The target was a BrnT family toxin from Cyanophyceae.

Target sequence: MERKFILNGITFIWNEEKARQNKIKHKGVTFERAIEAFFDPFLVVVDASRNYEARDAIIAMDKQNYLLFVVHLQQEDDMIRIISARKATRKERNYYEN

Starting nanobody, numbered sequentially: EVQLVESGGGVVQPGRSLRLSCAASGFTISKYQMSWVRQAPGKGLEWIGDINPAGLKQYNPSLKSLVTISRDDSTNTLYLQMNSLRAEDTAIYYCAKLSKSRGGSFGLWGKGTLVTVSS

This is the structural model for those sequences.
């Protein structure tokens, strides 16, 4: 089942079951929280491709100043599909900060 | 040399459309939040909108229906499309790069391009 959420004029979509699994796997990180990170003016985009699928991730702060790693696919018409979200690692934080 | 150069301004009739360009050199525009800002005669700066490294766009709500920001990474160029132009859109239009610094601010501005909406 698909969920849509509009924030600041951008449509974010995700699969509800993947969101549930992500919350369990990644210590309570929700996709509702992950979409906030897309509005960090200092976000960094990195390649997250795997298994012949081109993907990007952002490393960016949510509104509570937690640094997140958010794998996503950009869709048409200012629409972004959230694939996974977790707290950034120490290496990823260093990359964001440098 | 790191710089931003706006172009595409000029005199245009009300109701017409105009596309402004901002050519960047010395850095990759897709790595930074880029903004358009304008200043009408005798007025302060007015933010028009941004595009961030993920390609997400935000606009001043009062202008949202009239403007579109885009970016061409192959030519390192930022664009502002303006539609249904009005006399109050007469202004100098600037592009700006957000600099990641300890304080976080716009660190680089272009010299601007003048748009005059007049019959």
């Amino acid at each position: 089942m698909e969920r849509k959420f509009i924030l600041n004029g951008i449509t974010f979509i995700w699969n509800e079951e993947k969101a549930r699994q992500n919350k369990i796997k990644h210590k309570g990180v929700t996709f509702e929280r992950a979409i906030e990170a897309f509005f960090d003016p200092f976000l960094v985009v990195v390649d997250a491709s795997r298994n012949y699928e081109a993907r990007d991730a952002i490393i960016a702060m949510d509104k509570q100043n937690y640094l997140l790693f958010v794998v996503h696919l950009q869709q048409e018409d200012d629409m972004i599909r959230i694939i996974s979200a977790r707290k950034a690692t120490r290496k990823e934080r260093n990359y964001y900060e440098n | 040399e790191v710089q931003l150069v706006e172009s595409g301004g000029g005199v245009v009739q009300p109701g017409r459309s105009l596309r402004l360009s901002c050519a960047a050199s010395g850095f990759t525009i897709s790595k930074y939040q880029m903004s358009w800002v304008r200043q009408a005669p005798g007025k302060g700066l007015e933010w028009i909108g941004d595009i961030n490294p993920a390609g997400l766009k935000q606009y001043n709500p009062s202008l949202k229906s009239l403007v579109t920001i885009s970016r061409d990474d192959s030519t390192n160029t930022l664009y502002l499309q303006m539609n249904s132009l009005r006399a109050e859109d007469t202004a100098i239009y600037y592009c700006a790069k957000l600099s990641k610094s300890r304080g976080g601010s716009f660190g680089l501005w272009g010299k601007g391009t003048l748009v005059t909406v007049s019959s």

All structures and outcomes were computed, and none was measured experimentally.

Round 1 tested A54L in the binder's CDR2, where alanine had rested against target L43. Introduced into the starting design, it produced a large gain in predicted binding. Leucine reached target F38, L43, V45 and I58, and its backbone hydrogen-bonded to target Q74. It probably filled a hydrophobic hollow that alanine had left mostly empty. A54L was carried forward.

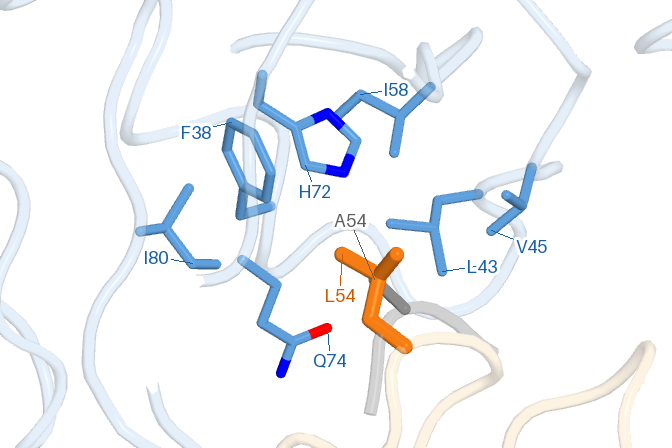
A54L, with the old side chain in gray, the new one in orange, and target residues including F38, L43, V45 and I58 in blue. Each close-up shows one of several predicted models, with close polar atoms joined by dashes; only those that persist from model to model count as bonds in the text.

Round 2 tested K31Y/Q58L/K100Y. Binder K31 had grazed target L43, Q58 had lain against target F39, and K100 had contacted target F42 while hydrogen-bonding to the backbone of target Y96. When these edits were introduced into the best design so far, predicted binding was greatly weakened. No reliable pose emerged. Losing the lysine's hydrogen bond may have contributed, but no edit could be singled out.

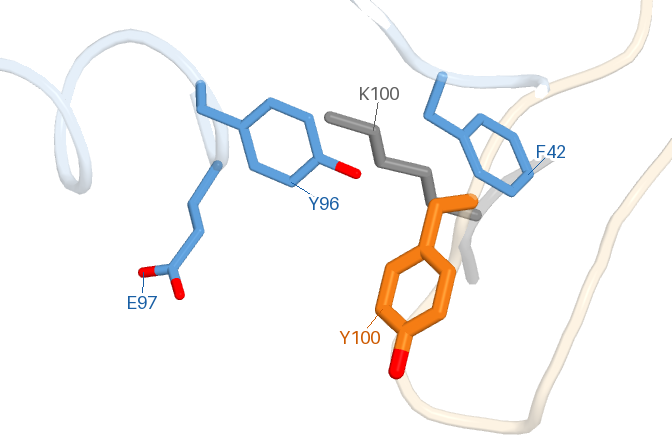
K100Y laid onto the earlier design's pose, beside target F42, Y96 and E97.

Round 3 tested Q58L alone, replacing the CDR2 glutamine that lay against target F39. With it applied, binding was presumably maintained. Leucine kept that contact and added target N8, while binder L98 lost contact with target P41. The gain and loss may have offset each other, and the edit was not kept.

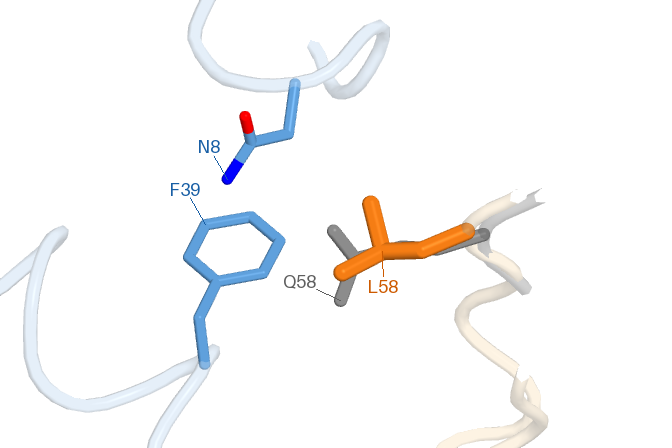
Q58L beside target N8 and F39.

Round 4 tested L54N/S99M. Binder L54 had occupied the hollow around target F38 and V45, and S99 in CDR3 had brushed target F42. The pair produced a large loss in predicted binding against the best design so far. The variant could not be placed with confidence, though a polar asparagine would plausibly suit that oily hollow poorly.

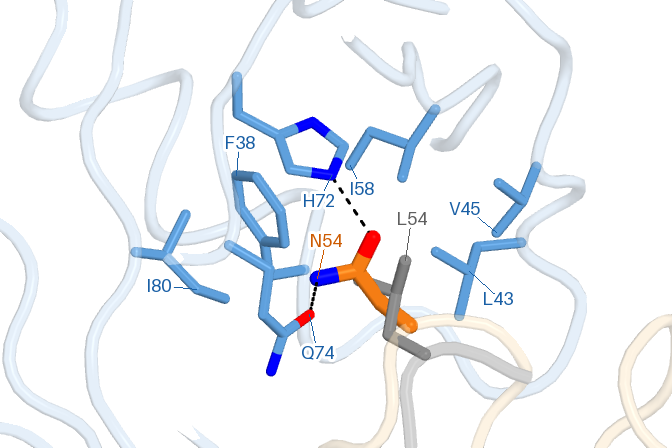
L54N among target F38, L43, V45 and I58.

Round 5 tested N52L/S99F. Binder N52 in CDR2 had hydrogen-bonded to the backbone of target F38 and touched target L43, while S99 had skimmed target F42. When both edits were introduced, predicted binding fell far below the best design so far. The pose was uncertain. Leucine's side chain cannot make the asparagine's hydrogen bond, a possible cause alongside the added bulk at 99.

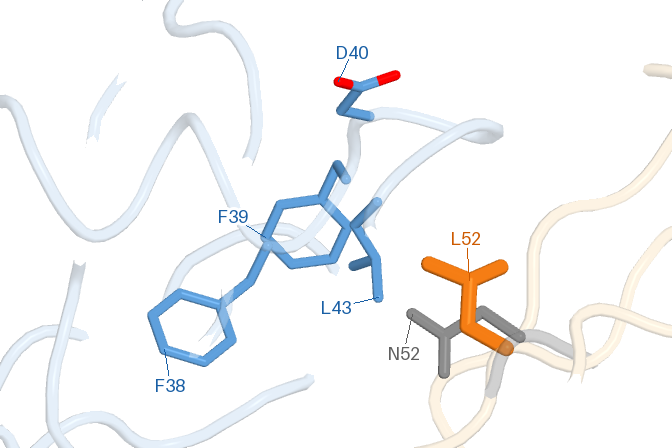
N52L near target F38, F39, D40 and L43.

Round 6 tested K31I/P53T. Both binder residues had met target L43, K31 faintly from CDR1 and P53 firmly from CDR2. With the pair applied, predicted binding was sharply reduced. I31 made no lasting contact, and T53 hydrogen-bonded to the backbone of target L43. That bond apparently did not compensate, perhaps because proline had supplied both packing and loop rigidity.

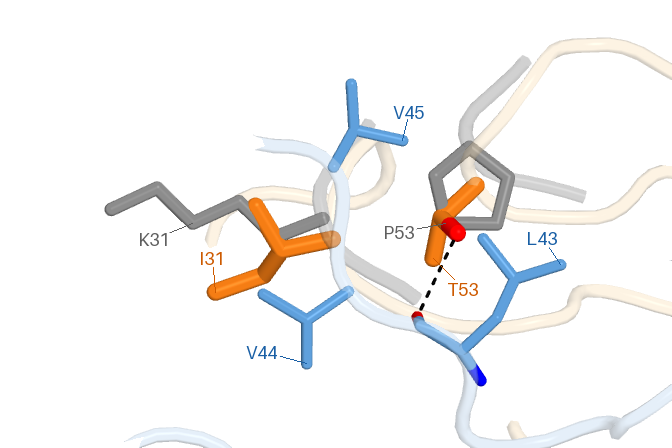
P53T and K31I with target L43, V44 and V45.

Round 7 tested L56H/S99Y/G104Y. Binder L56 in CDR2 had nestled against target I10, F38 and I80, S99 had grazed target F42, and G104 had made no stable contact. Introduced into the best design so far, the set produced a large predicted loss in binding. No dependable pose was found. A polar histidine on a hydrophobic patch or crowding by the tyrosines could have been responsible.

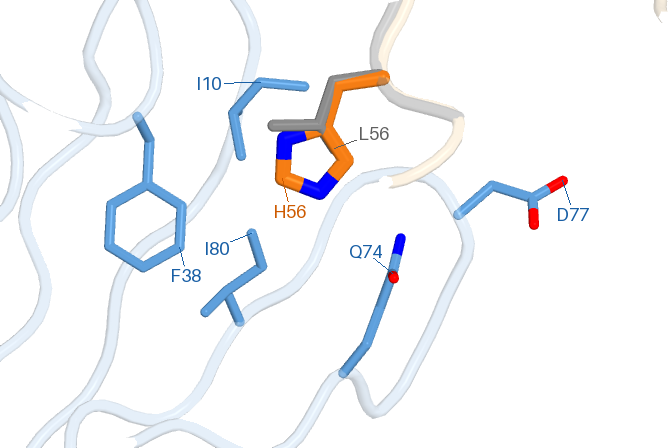
L56H laid onto the earlier design's pose, near target I10, F38 and I80.

Round 8 tested Q33V/S99W. Binder Q33 in CDR1 had leaned on target P41, and S99 had just reached target F42. When these edits were introduced, modelled binding was weakened. V33 contacted target P41 and L43, while W99 only brushed target F42 and N98. CDR2 gained contacts elsewhere, but binder L54 lost target V45 and I58, and binder L98 lost target P41, suggesting a shift to a poorer fit.

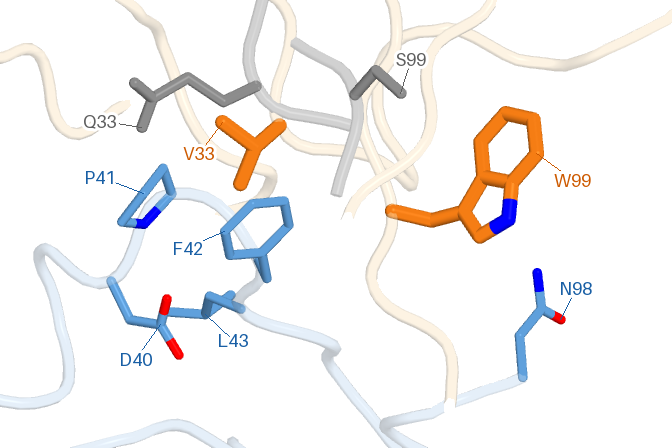
Q33V and S99W with target P41, F42, L43 and N98.

Round 9 tested P53L/L54K/S99F. Binder P53 had sat against target L43, L54 in the neighbouring hollow, and S99 at the edge of target F42. With these edits applied, binding was predicted to drop steeply. The complex could not be modelled confidently. Burying a charge in the hollow was one likely cost.

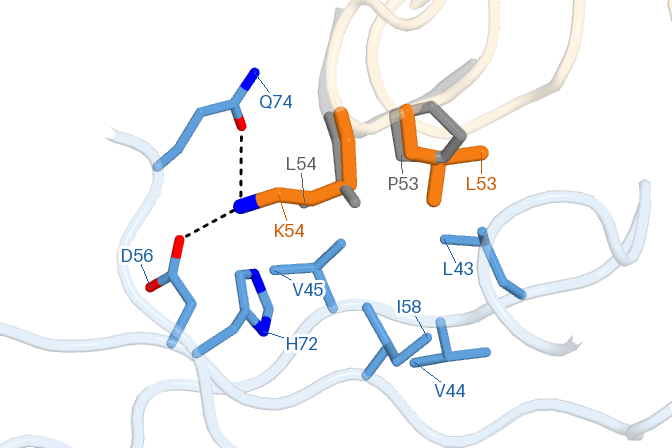
L54K and P53L near target L43, V45, D56 and I58.

Round 10 tested L56F/S99I/G104Q. Binder L56 had covered target I10, F38 and I80, S99 had skimmed target F42, and G104 had lacked a steady partner. The set produced a loss in predicted binding against the best design so far. F56 kept the leucine's partners and added target F39, while I99 and Q104 gained nothing. The contacts did not explain the loss.

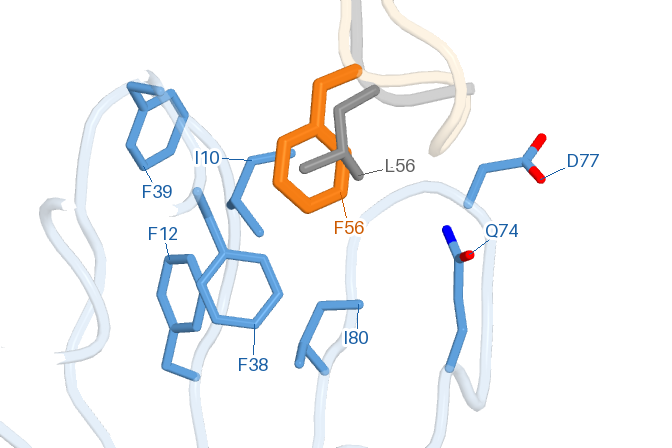
L56F against target I10, F38, F39 and I80.

Round 11 tested L54V/L98G/S99K. Binder L54 had filled the hollow, L98 in CDR3 had rested on target P41 and F42, and S99 had grazed that same F42. When the set was introduced, predicted binding was weakened. V54 retained only target F38 and L43, G98 made no steady contact, and K99 settled against target F42. Valine was probably too short to replace leucine, although its effect was not isolated.

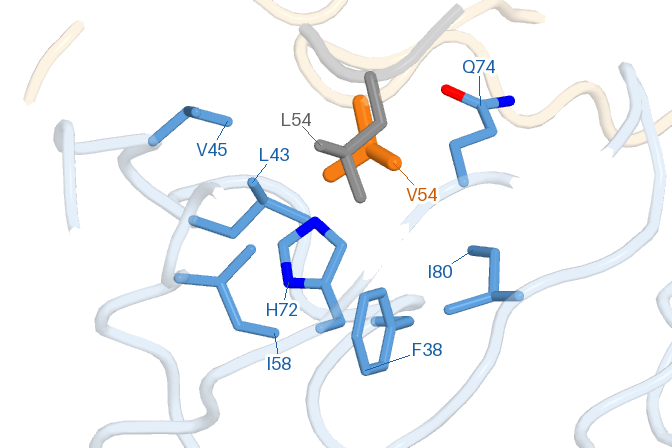
L54V among target F38, L43, V45 and I58.

Round 12 tested K100I in CDR3, where lysine had lain on target F42 and hydrogen-bonded to the backbone of target Y96. With K100I applied, binding was presumably reduced. Isoleucine touched both residues without the hydrogen bond, and binder L98 lost target P41. Lysine seemed useful for pairing a long hydrocarbon stem with a donor at its tip.

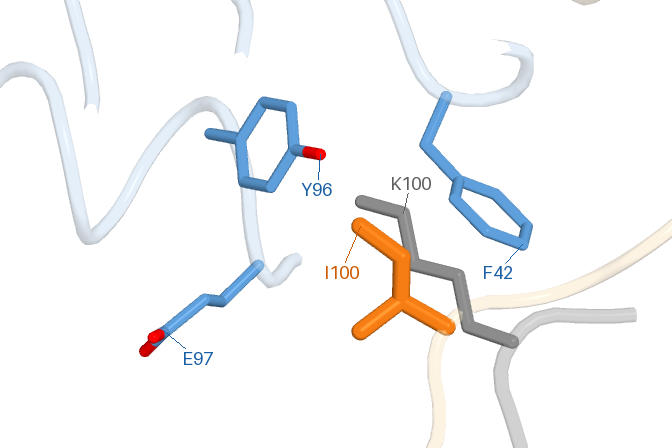
K100I beside target F42, Y96 and E97.

Round 13 tested G55R/L98S/S99D on the best design so far, which still carried only A54L. Binder G55 in CDR2 had made no lasting contact, L98 had covered target P41 and F42, and S99 had brushed the latter. The edits produced a gain in predicted binding. R55 lay against target D77, while S98 and D99 touched the target only lightly. Arginine near an acidic residue may have helped, but credit could not be divided. All three edits were carried forward.

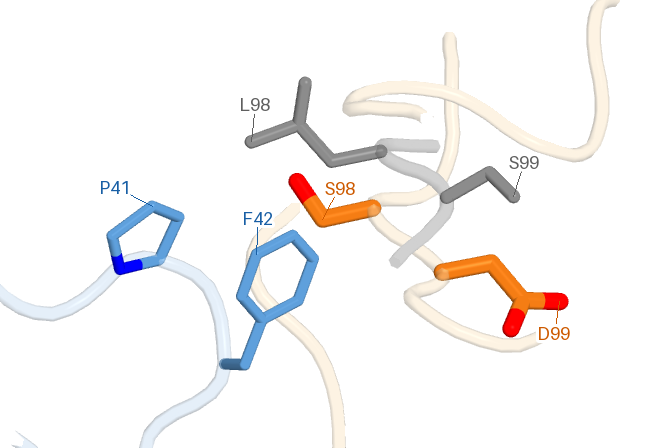
L98S and S99D beside target P41 and F42.

Round 14 tested K31M/L54Y/K100I. Binder K31 had grazed target L43, L54 had contacted target F38, L43 and V45, and K100 had engaged target F42 and Y96. When these edits were introduced into the best design so far, predicted binding was greatly weakened. No trustworthy pose resulted. K100I had already been unfavorable alone, and tyrosine may have overfilled the hollow.

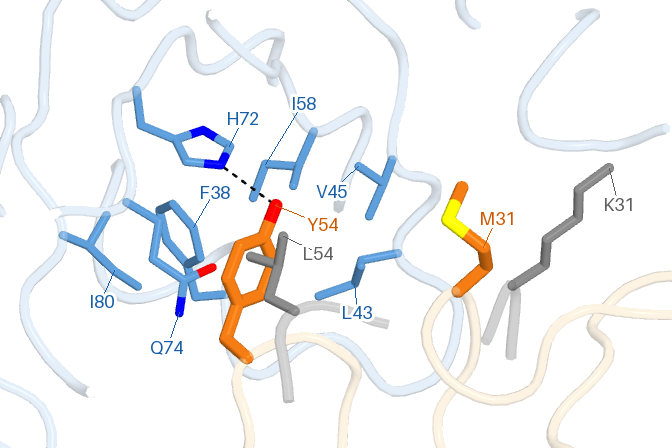
L54Y and K31M with target F38, L43, V45 and Q74.

Round 15 tested P53M/L54T. Binder P53 had rested on target L43, and L54 had sat in the hollow, its backbone bonded to target Q74. With the pair applied, modelled binding was much reduced. M53 contacted target F42 and L43, and binder K57 gained a salt bridge to target D77, but T54 only skimmed the hollow and lost the hydrogen bond. Those losses probably outweighed the additions.

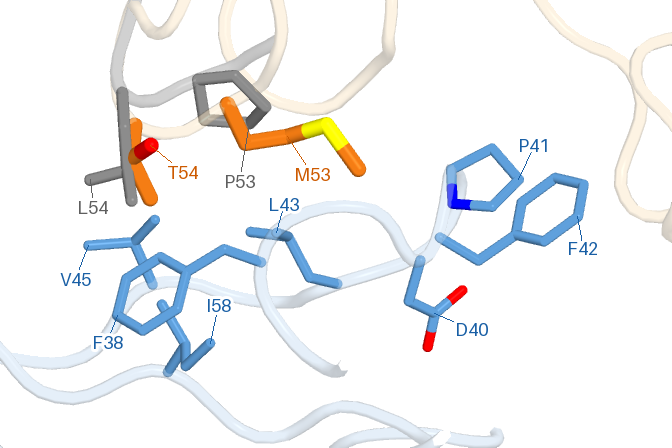
L54T and P53M near target F38, F42, L43 and V45.

Round 16 tested Q33M/P53I/L54W. Binder Q33 had met target P41, P53 target L43, and L54 the hollow. Introduced into the best design so far, the set produced a large loss in predicted binding. Without a reliable pose, an oversized tryptophan and the missing proline remained only candidate causes.

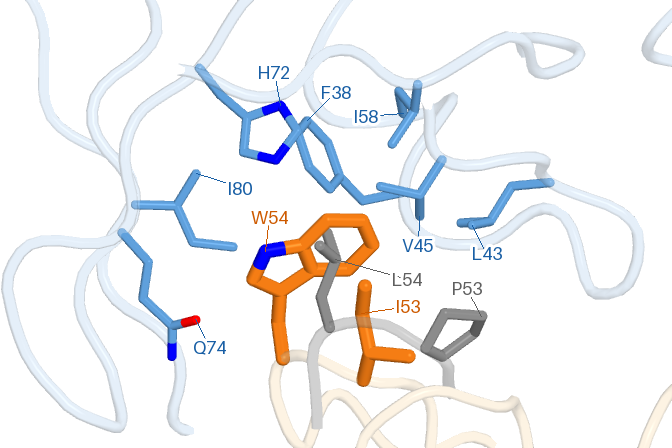
L54W and P53I with target F38, L43, V45 and I58.

Round 17 tested Q58L/G104S. Binder Q58 had lain against target F39, and G104 in CDR3 had by now come to graze target F42. When the pair was introduced into the best design so far, predicted binding was improved. L58 contacted target N8 and F39, S104 still only brushed target F42, and binder S98 gained a hydrogen bond to the backbone of target P41. Since Q58L alone had been neutral in round 3, the gain may have depended on G104S or on the edits from round 13. Both new edits were kept.

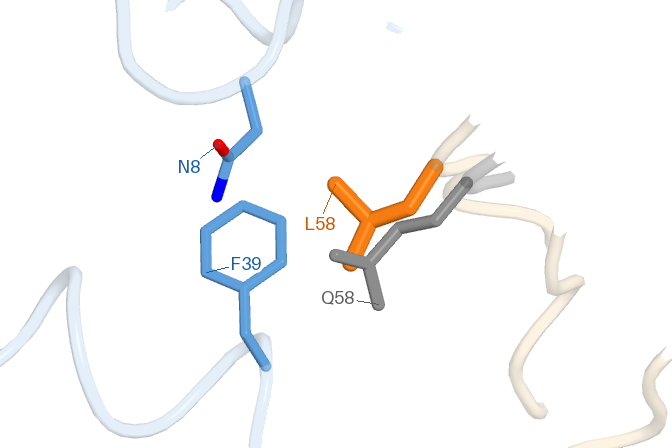
Q58L against target N8 and F39.

The best design overall carried A54L/G55R/Q58L/L98S/S99D/G104S. It had a confidently modelled interface and was predicted to bind far better than the start.

Final sequence: EVQLVESGGGVVQPGRSLRLSCAASGFTISKYQMSWVRQAPGKGLEWIGDINPLRLKLYNPSLKSLVTISRDDSTNTLYLQMNSLRAEDTAIYYCAKSDKSRGSSFGLWGKGTLVTVSS

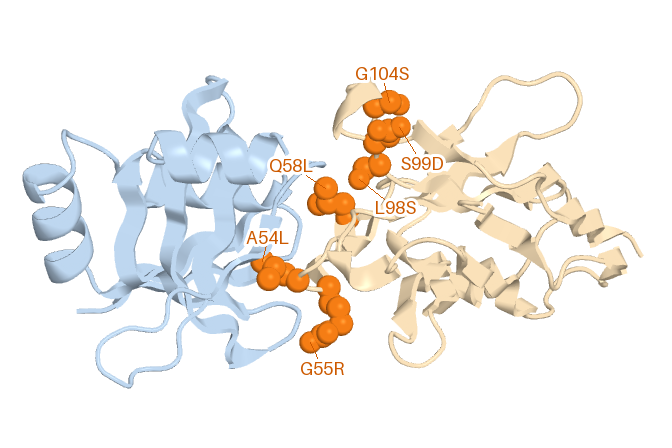
The whole final complex, with the target in pale blue, the binder in pale orange and the side chains changed from the start as orange spheres.

The predictions favored a binder whose CDR2 covered the target's hydrophobic surface around F38 with medium-sized aliphatic side chains. Leucine at 54 was the clearest preference and the only gain traced to a single edit. It was supported by binder L56 on target I10, F38 and I80, P53 on target L43, and L58 on target N8 and F39. Around this core the predictions favored polar binder residues: N52, S98 and K100 near the target backbone at F38, P41 and Y96 respectively, Q33 on target P41, and R55 beside target D77. In the final model, K100 lay against target F42, Y96 and E97 without its earlier hydrogen bond, so its reach may have mattered too.

The predictions argued against smaller, polar, charged or aromatic residues at binder position 54, and against isoleucine at 100. Replacing binder Q33, N52, P53 or L56, or placing a large hydrophobic residue at 99, also accompanied predicted losses, but always alongside other edits, so those cautions were less certain.